The target is a FadR family transcriptional regulator from Alphaproteobacteria.

Target sequence: MMIQAPATSCTIAWLKPGEGETEVARAPFEAVKLVRPKRLYEQIASQIEQMIRAEELPAGSRLPGERELADTLGVSRPSLREALIALETAGLIEVRGGGGTFVRPAQASVGIFSFTGEMDLGPGTLEQFEARRAIEPACAELAASYATPEQISALEASLRRMARIIRAGRNPSAEHQAFHLLVAEASRNSILASAVRELWRLRQEPMWSILRLRVENRESYELGLQFRRQLIDCLKRHDGAAARRAVEEHFMRLDEMYFDRKV

Starting minibinder: DFREELVMEVLQALFKKFEKHFKALKKSLKHSHSSHESSNEELKAFAKNFLNNMMSFAYNSGVMSEEVIELILDQYEELLEIFKQ

Modelled complex:
Amino acid sequence: MMIQAPATSCTIAWLKPGEGETEVARAPFEAVKLVRPKRLYEQIASQIEQMIRAEELPAGSRLPGERELADTLGVSRPSLREALIALETAGLIEVRGGGGTFVRPAQASVGIFSFTGEMDLGPGTLEQFEARRAIEPACAELAASYATPEQISALEASLRRMARIIRAGRNPSAEHQAFHLLVAEASRNSILASAVRELWRLRQEPMWSILRLRVENRESYELGLQFRRQLIDCLKRHDGAAARRAVEEHFMRLDEMYFDRKV
Amino acid sequence: DFREELVMEVLQALFKKFEKHFKALKKSLKHSHSSHESSNEELKAFAKNFLNNMMSFAYNSGVMSEEVIELILDQYEELLEIFKQ
């Protein structure tokens, strides 16, 4: 005689494959959202947003200085700076004119929306910077061997246009991109040139633009003109080691300017 | 001034990304009949907070020119048109 806890036994054994199990078995794939890992600055911003929402950081509070806060949170200063940019853009904090960063009233966080979770400011600026620092010096070294007189002439024309833009008080970013693409093309390596092109495309993302607004100025642009004049002169001499060094020294100065990191 | 150009660039990039999210949220609201009124008010508040954040960003950058203000207001008008659709 069949036993019977049949309802219990049948229930376990007979989850309906065509209705429940097939759709539920396919539902694990449909219910699985392809979630990109949060970037480190997004994780930091989310934690601070949660502290603000929980009123562990009350409205009007002054945040610790950037160095102190980065040490306390166990993160790099560049990553914290990116997180603070995200929080400011989301309206959760503000930087005041005398210095200092303050928590704003949490009005923007009321309701069903989280601004830091809903905005994509793009990749962290440090990752793109480190990739350029690895690739562009090598492009410059190769360009010293392979740049044609026509390519050198194009670089000189680009530098003259760049100088005019800077002196007019205009944004030189598009001409910066054009110049560095010309150097990468002069390397005679299409794979390196393609990589440099993509890295400069990423520089158009909001996180980079906001970082540039904070730290770039006329003086930094004038130093950039000096660097590019030096680089062209190295290419004209076919001096690959000097071309590489000029680019590496430029990245050392940029590292200090963007990320306050000393060599 | 290059700073004004950078502020305009940031505002345009932020608006482009916000507009994408705003359209997605509005589309989600269109499919939810039972909570339409409440979600509608939150969506309006979301757009108003975006406007206020962009105004604050520009003000604190020190480049609150007529062109910057006009851009922010034009962006807000575009959000309101999306809301009406």
């Amino acid at each position: 005689m069949m036993i019977q806890a049949p309802a219990t036994s049948c229930t376990i054994a007979w989850l309906k494959p065509g209705e429940g199990e097939t759709e539920v078995a396919r539902a694990p794939f449909e219910a699985v959202k392809l979630v990109r890992p949060k970037r480190l600055y997004e994780q930091i911003a989310s934690q601070i947003e949660q502290m603000i929402r929980a009123e562990e950081l009350p409205a009007g509070s002054r945040l610790p200085g950037e160095r102190e806060l980065a040490d306390t949170l166990g993160v790099s200063r560049p990553s914290l700076r990116e997180a603070l940019i995200a929080l400011e853009t989301a309206g959760l904090i503000e930087v005041r004119g005398g210095g200092g960063t303050f928590v704003r009233p949490a009005q923007a966080s009321v309701g069903i929306f989280s601004f830091t979770g809903e905005m994509d400011l793009g990749p962290g600026t440090l990752e793109q910077f480190e990739a350029r620092r690895a690739i562009e010096p090598a492009c410059a070294e190769l360009a010293a061997s392979y740049a044609t007189p026509e390519q050198i002439s194009a670089l000189e024309a680009s530098l003259r246009r760049m100088a005019r833009i800077i002196r007019a008080g205009r944004n030189p970013s598009a001409e910066h991109q054009a110049f560095h693409l010309l150097v990468a093309e002069a390397s005679r390596n299409s794979i390196l040139a393609s990589a440099v092109r993509e890295l400069w495309r990423l520089r158009q993302e909001p996180m980079w633009s906001i970082l540039r607004l904070r730290v770039e100025n006329r003086e930094s642009y004038e130093l950039g003109l000096q660097f590019r004049r030096q680089l062209i002169d190295c290419l004209k001499r076919h001096d690959g080691a000097a071309a590489r060094r000029a680019v590496e020294e430029h990245f050392m100065r940029l590292d200090e300017m963007y990320f306050d990191r000393k060599v | 001034d290059f700073r004004e150009e950078l502020v305009m660039e940031v505002l345009q990039a932020l608006f482009k990304k916000f507009e994408k999210h705003f359209k997605a949220l509005k589309k989600s609201l269109k499919h939810s009949h039972s909570s339409h009124e409440s979600s509608n008010e939150e969506l309006k508040a979301f757009a108003k907070n975006f406007l206020n954040n962009m105004m604050s960003f520009a003000y604190n950058s020190g480049v609150m020119s007529e062109e910057v203000i006009e851009l922010i207001l034009d962006q807000y008008e575009e959000l309101l048109e999306i809301f009406k659709q």

All structures and binding outcomes here are computed predictions, not measurements.

Trial 1 applies V7N+M54R to the starting binder, the initial reference. V7, in the binder's first helix, rests against target L213, while M54, in the second, grazes target T89. Computed binding goes down sharply. No reliable pose emerges, so contacts cannot explain the loss, though both mutations replace hydrophobic side chains with polar ones.

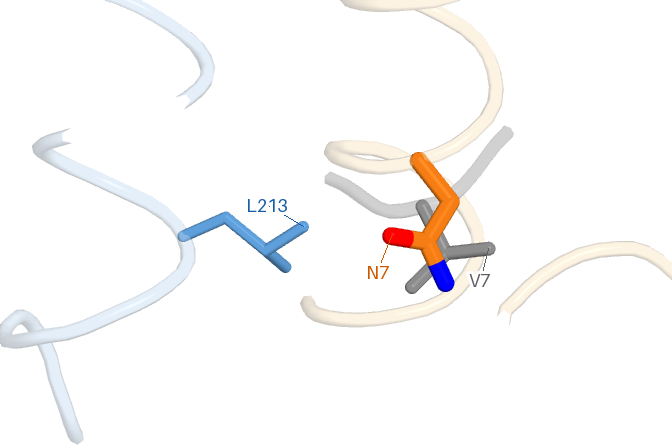
V7N near target L213, with the old side chain gray, the new one orange and target residues blue. Throughout, dashed lines are the polar contacts of just the one model drawn; the text goes by what most predictions agree on, which may be fewer bonds.

Trial 2 is E9L+H21D. Binder E9 brushes target N171 and S209, and H21 lies against target E118. Predicted affinity is much lower, and the binder again cannot be placed with confidence. An aspartate might repel E118, but that is conjecture.

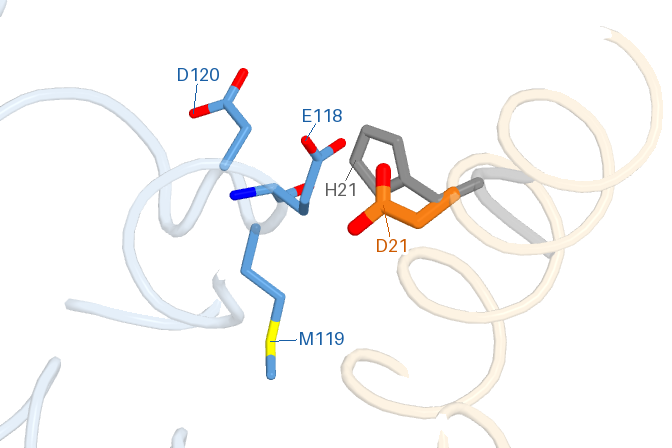
H21D, laid onto the reference pose, with target E118, M119 and D120.

In trial 3, L6R+E42I replaces a leucine touching target R212 and L213 and a glutamate touching target I112 and F113. The pair is predicted to be deleterious. The binder repositions, and R6 hydrogen-bonds to the target backbone at R212, L213 and E216, while I42 makes no lasting contact. The new bonds may not repay the cost of placing a charge against L213 or losing E42.

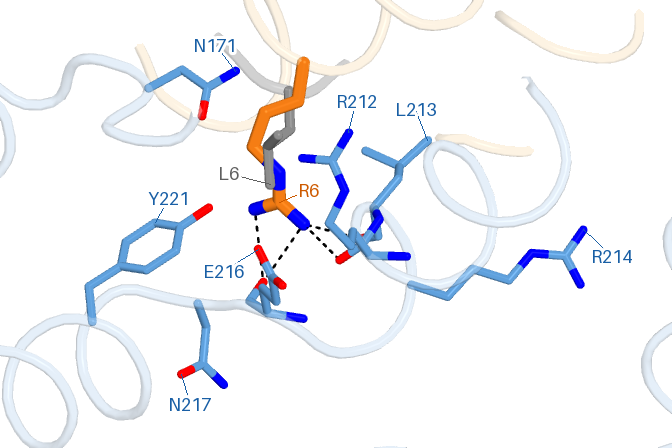
L6R among target N171, R212, L213 and E216.

Trial 4 tests F46W+M54E. Binder F46 sits against target F113 and F115, and M54 lies just within reach of target T89. The variant is predicted to bind far worse. In the altered pose, W46 leaves the aromatic patch and E54 still only skims T89. Tryptophan may be too bulky, or position 54 may tolerate charge poorly, as trial 1 also suggests.

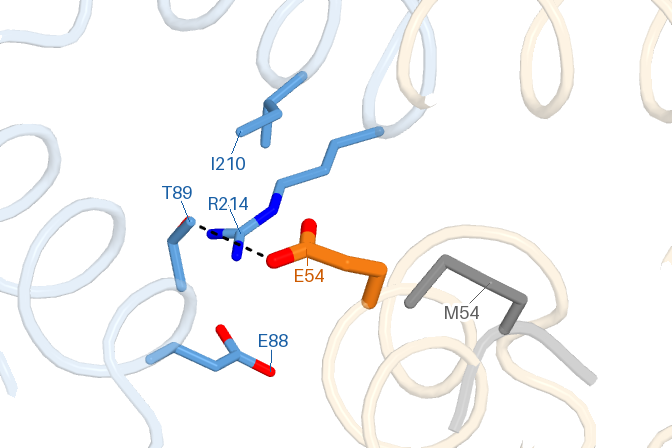
M54E near target E88, T89 and R214, with the old binder laid onto the new pose.

Trial 5 combines L14Y+E42L. Binder L14 nestles against target T89 and P206, and E42 against target I112 and F113. Computed binding falls steeply. The binder moves, Y14 meets target M119 and L121 instead, and L42 has no persistent partner. The larger ring may not fit the leucine's niche, although the loss of E42 could also be responsible.

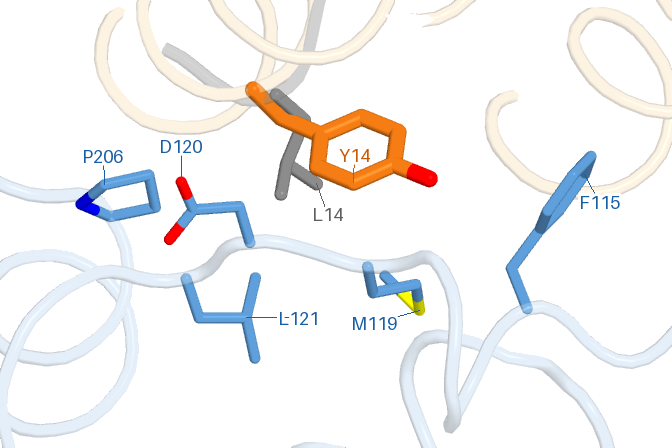
L14Y near target M119, L121 and P206, with the old binder laid onto the new pose.

Trial 6, L6Y+A13M, changes the leucine beside target R212 and L213 and the alanine facing target P206. It is predicted to be neutral, so the reference stays. Y6 keeps both partners and hydrogen-bonds to target N171, R212 and E216, while M13 extends along target Q204, E205 and P206. Both sites seem to have room for larger side chains, but extra contacts need not improve a design.

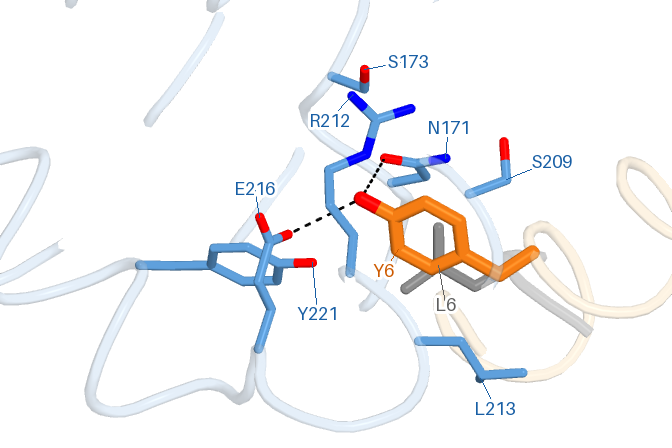
L6Y with target N171, S209, R212, L213 and E216.

Trial 7 introduces L6A+E9K, where L6 leans on target R212 and L213 and E9 lightly contacts target N171 and S209. This variant underperforms in silico. A6 hardly reaches L213, and K9 makes only glancing contacts with target N171, S173 and A174. Alanine probably covers too little surface, and lysine brings a positive charge into the neighborhood of R212.

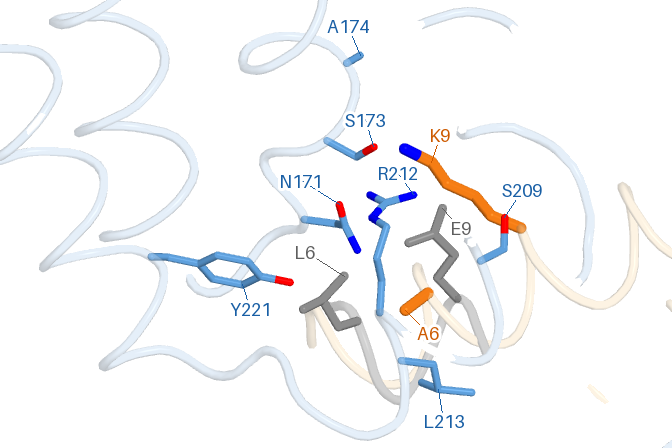
L6A+E9K near target N171, S173, R212 and L213.

Trial 8 is E5Q+F57Y. Binder E5 forms a salt bridge with target R170 and a hydrogen bond to the backbone of target N171, while F57 touches target L213. Predicted affinity is far lower. Q5 keeps the hydrogen bond but, being uncharged, loses the salt bridge, and Y57 stays against L213. The missing charge is a plausible cause, though the added hydroxyl may also carry a cost.

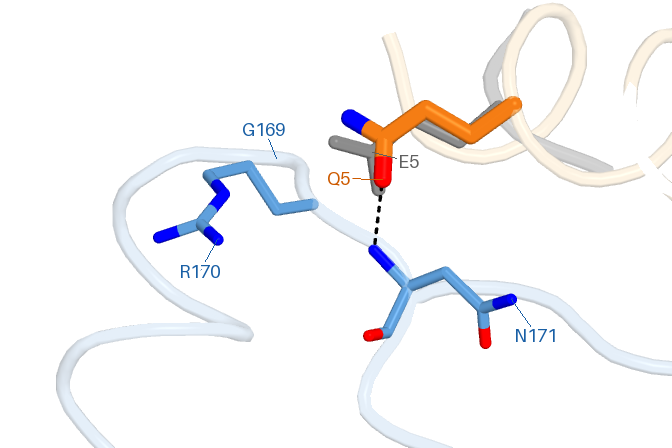
E5Q beside target G169, R170 and N171.

In trial 9, L25Q+F46Y alters two binder residues that touch target F113, with F46 also meeting target F115. Computed binding is essentially unchanged, and the reference is retained. Q25 disengages and Y46 keeps only F115, suggesting that these two contacts with F113 contribute little.

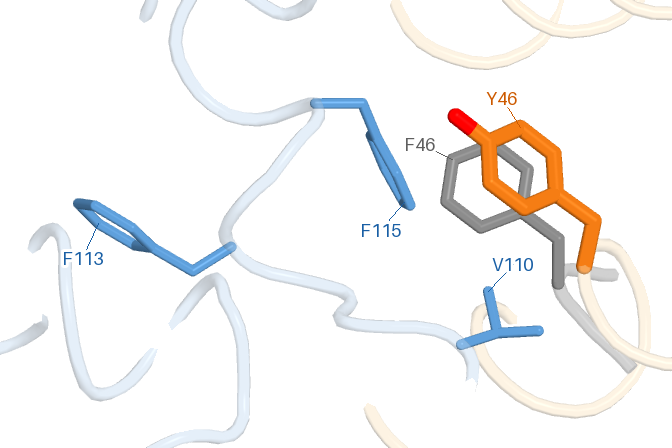
F46Y with target V110, F113 and F115.

Trial 10 tries N49Y+F57Y in the binder's second helix, where N49 contacts target F115 and F57 contacts target L213. The design is predicted to bind worse. Y49 hydrogen-bonds to the backbone of target A90 and touches target V110, and Y57 adds target E88. The binder also moves, separating its F2 from target N171 and its L6 from target R212. Accommodating the tyrosines may disturb the first helix's fit.

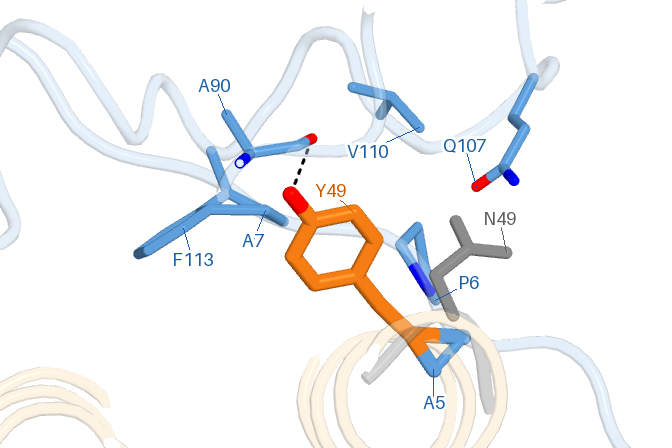
N49Y near target A90, Q107, V110 and F113.

Trial 11 makes E5D+F18Y. Binder E5 pairs with target R170 and the N171 backbone, whereas F18 only brushes target F115. Computed binding goes up, and this design becomes the reference. The shorter D5 preserves both the salt bridge and the hydrogen bond. Y18 hydrogen-bonds to the backbone of target T89 and touches target M119, and in the adjusted pose binder D1 and F2 both engage target G169. Keeping the acid while adding a polar anchor probably helps, but the two effects cannot be separated.

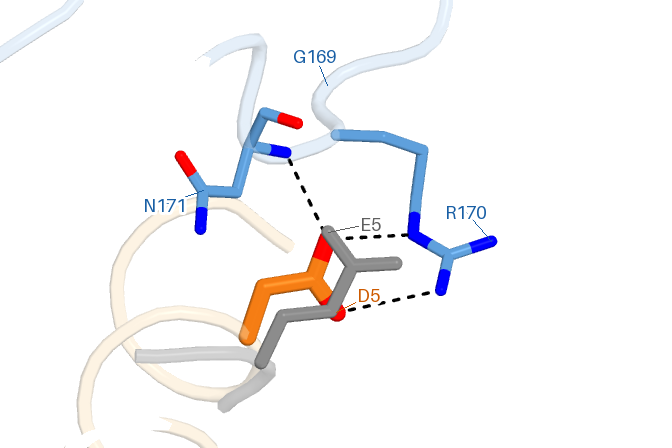
E5D beside target G169, R170 and N171.

Trial 12 adds A13V+L25A to this reference, in which A13 faces target P206 and L25 no longer contacts the target consistently. Predicted affinity is lower. V13 still touches P206 and A25 remains unengaged, but the binder settles differently, losing contact between its D5 and target R170 and between its V10 and target L213. Since methionine was tolerated at position 13, valine's branching may matter more than its size. Alternatively, L25 may support the binder's fold.

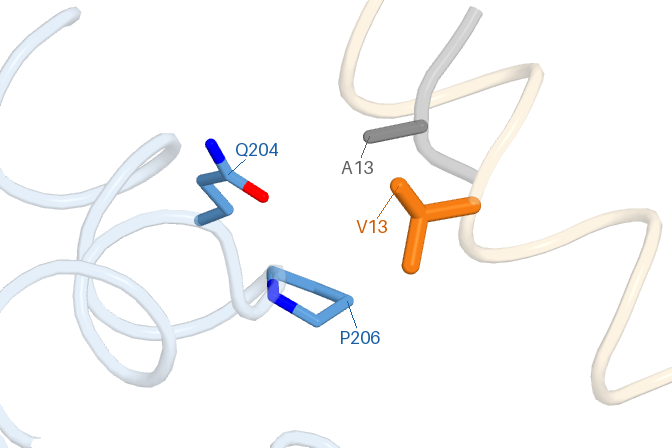
A13V next to target Q204 and P206.

Trial 13 is F2E+L6Q. Binder F2 lies among target I166, G169, R170, R218 and Y221, and L6 touches target N171 and L213. The mutations are predicted to be strongly deleterious. In a displaced pose, E2 keeps the backbone hydrogen bond to G169 but loses I166 and R218, while Q6 still touches L213 and hydrogen-bonds to Y221. Polar groups seem to be poor substitutes for hydrophobic bulk here, despite the nearby arginines.

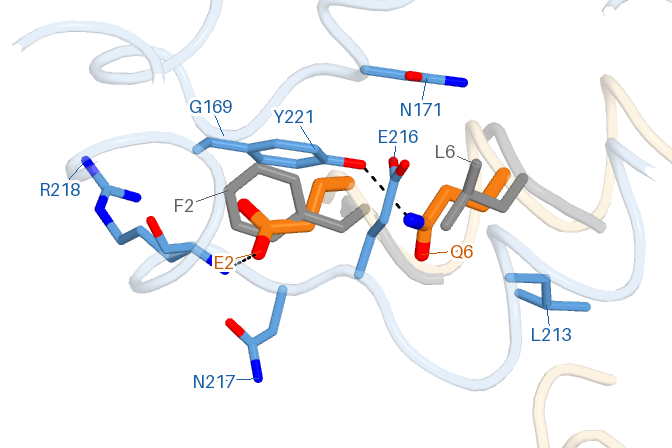
F2E+L6Q among target G169, L213, R218 and Y221.

Trial 14 tests E9K+E42N. In the current reference, E9 hydrogen-bonds to target N171 and forms a salt bridge with target R212, and E42 touches target I112. The variant underperforms badly in silico. N42 keeps its partner, but K9 loses both polar interactions, and as the binder moves, the salt bridge from its D5 to target R170 breaks too. Charge reversal near these arginines is the likeliest explanation.

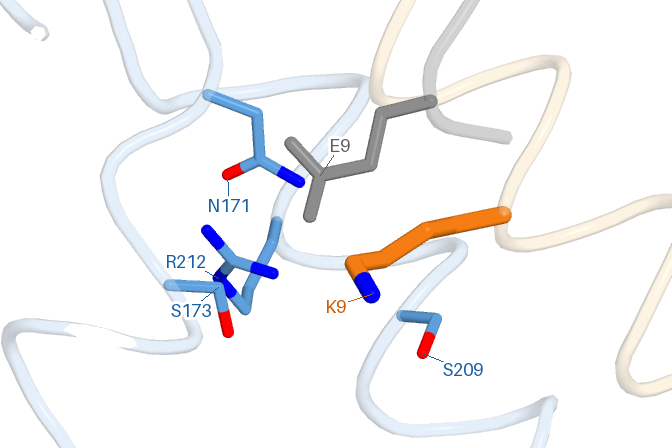
E9K with target N171, S173, S209 and R212.

Trial 15 introduces K17F+H21Q. Binder K17 touches target M119, D120 and P206, hydrogen-bonds to the D120 backbone and forms a salt bridge with target E205. H21 rests against target E118. The pair is predicted to be beneficial and is carried forward. With the binder reseated, F17 lies against target M119, L121 and P206, and Q21 meets target F113. Covering this hydrophobic patch may be worth more than the lysine's polar bonds, though Q21 could share the credit.

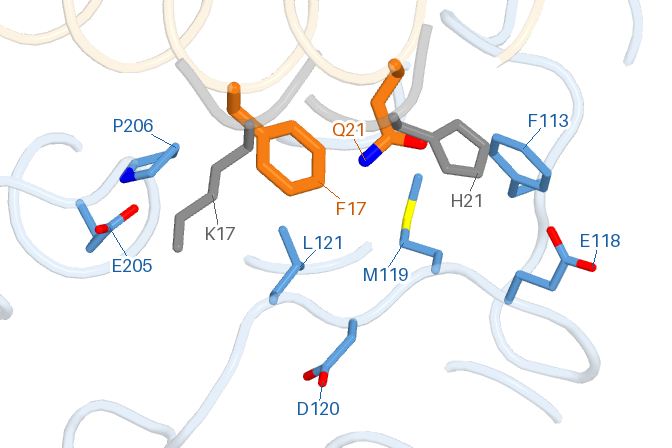
K17F+H21Q among target F113, E118, M119, L121, E205 and P206.

The best design overall carries E5D+K17F+F18Y+H21Q. It has a confidently modelled interface and is predicted to bind far better than the starting binder.

Final sequence: DFREDLVMEVLQALFKFYEKQFKALKKSLKHSHSSHESSNEELKAFAKNFLNNMMSFAYNSGVMSEEVIELILDQYEELLEIFKQ

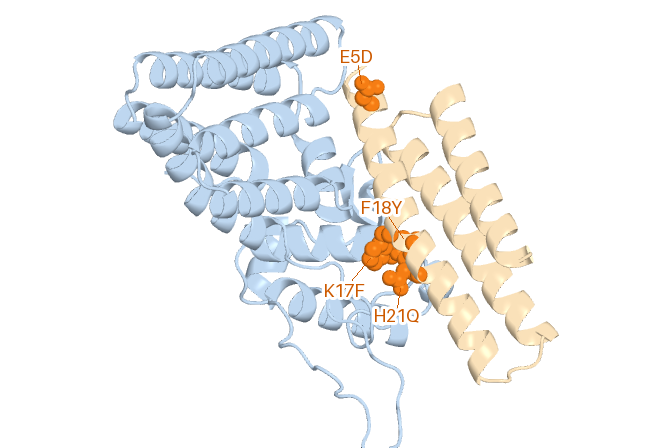
The final complex, with the target pale blue, the binder pale orange and side chains that differ from the start as orange spheres.

Because mutations came in pairs, preferences at single positions remain inferences. The predictions favor an interface carried mainly by the binder's first helix. It needs an aromatic at position 2 against target I166 and Y221, and acids at 5 and 9 for target R170 and R212. Hydrophobic L6, V7 and V10 cover target L213, with tyrosine tolerated at 6. A13, L14 and F17 surround target P206, with F17 also reaching target M119 and L121. Y18 bonds to the target's T89 backbone, and uncharged Q21 meets target F113. From the second helix, F57 covers target I210 and L213, while N53 and N60 hydrogen-bond to target R104 and E94.

The predictions argue against removing the acids at binder positions 5, 9 or 42, shrinking L6, or putting strongly polar side chains at 2, 6 or 7. Designs with a charge at 54, aspartate at 21, valine at 13, tryptophan at 46 or tyrosine at 14, 49 or 57 also have lower predicted affinity.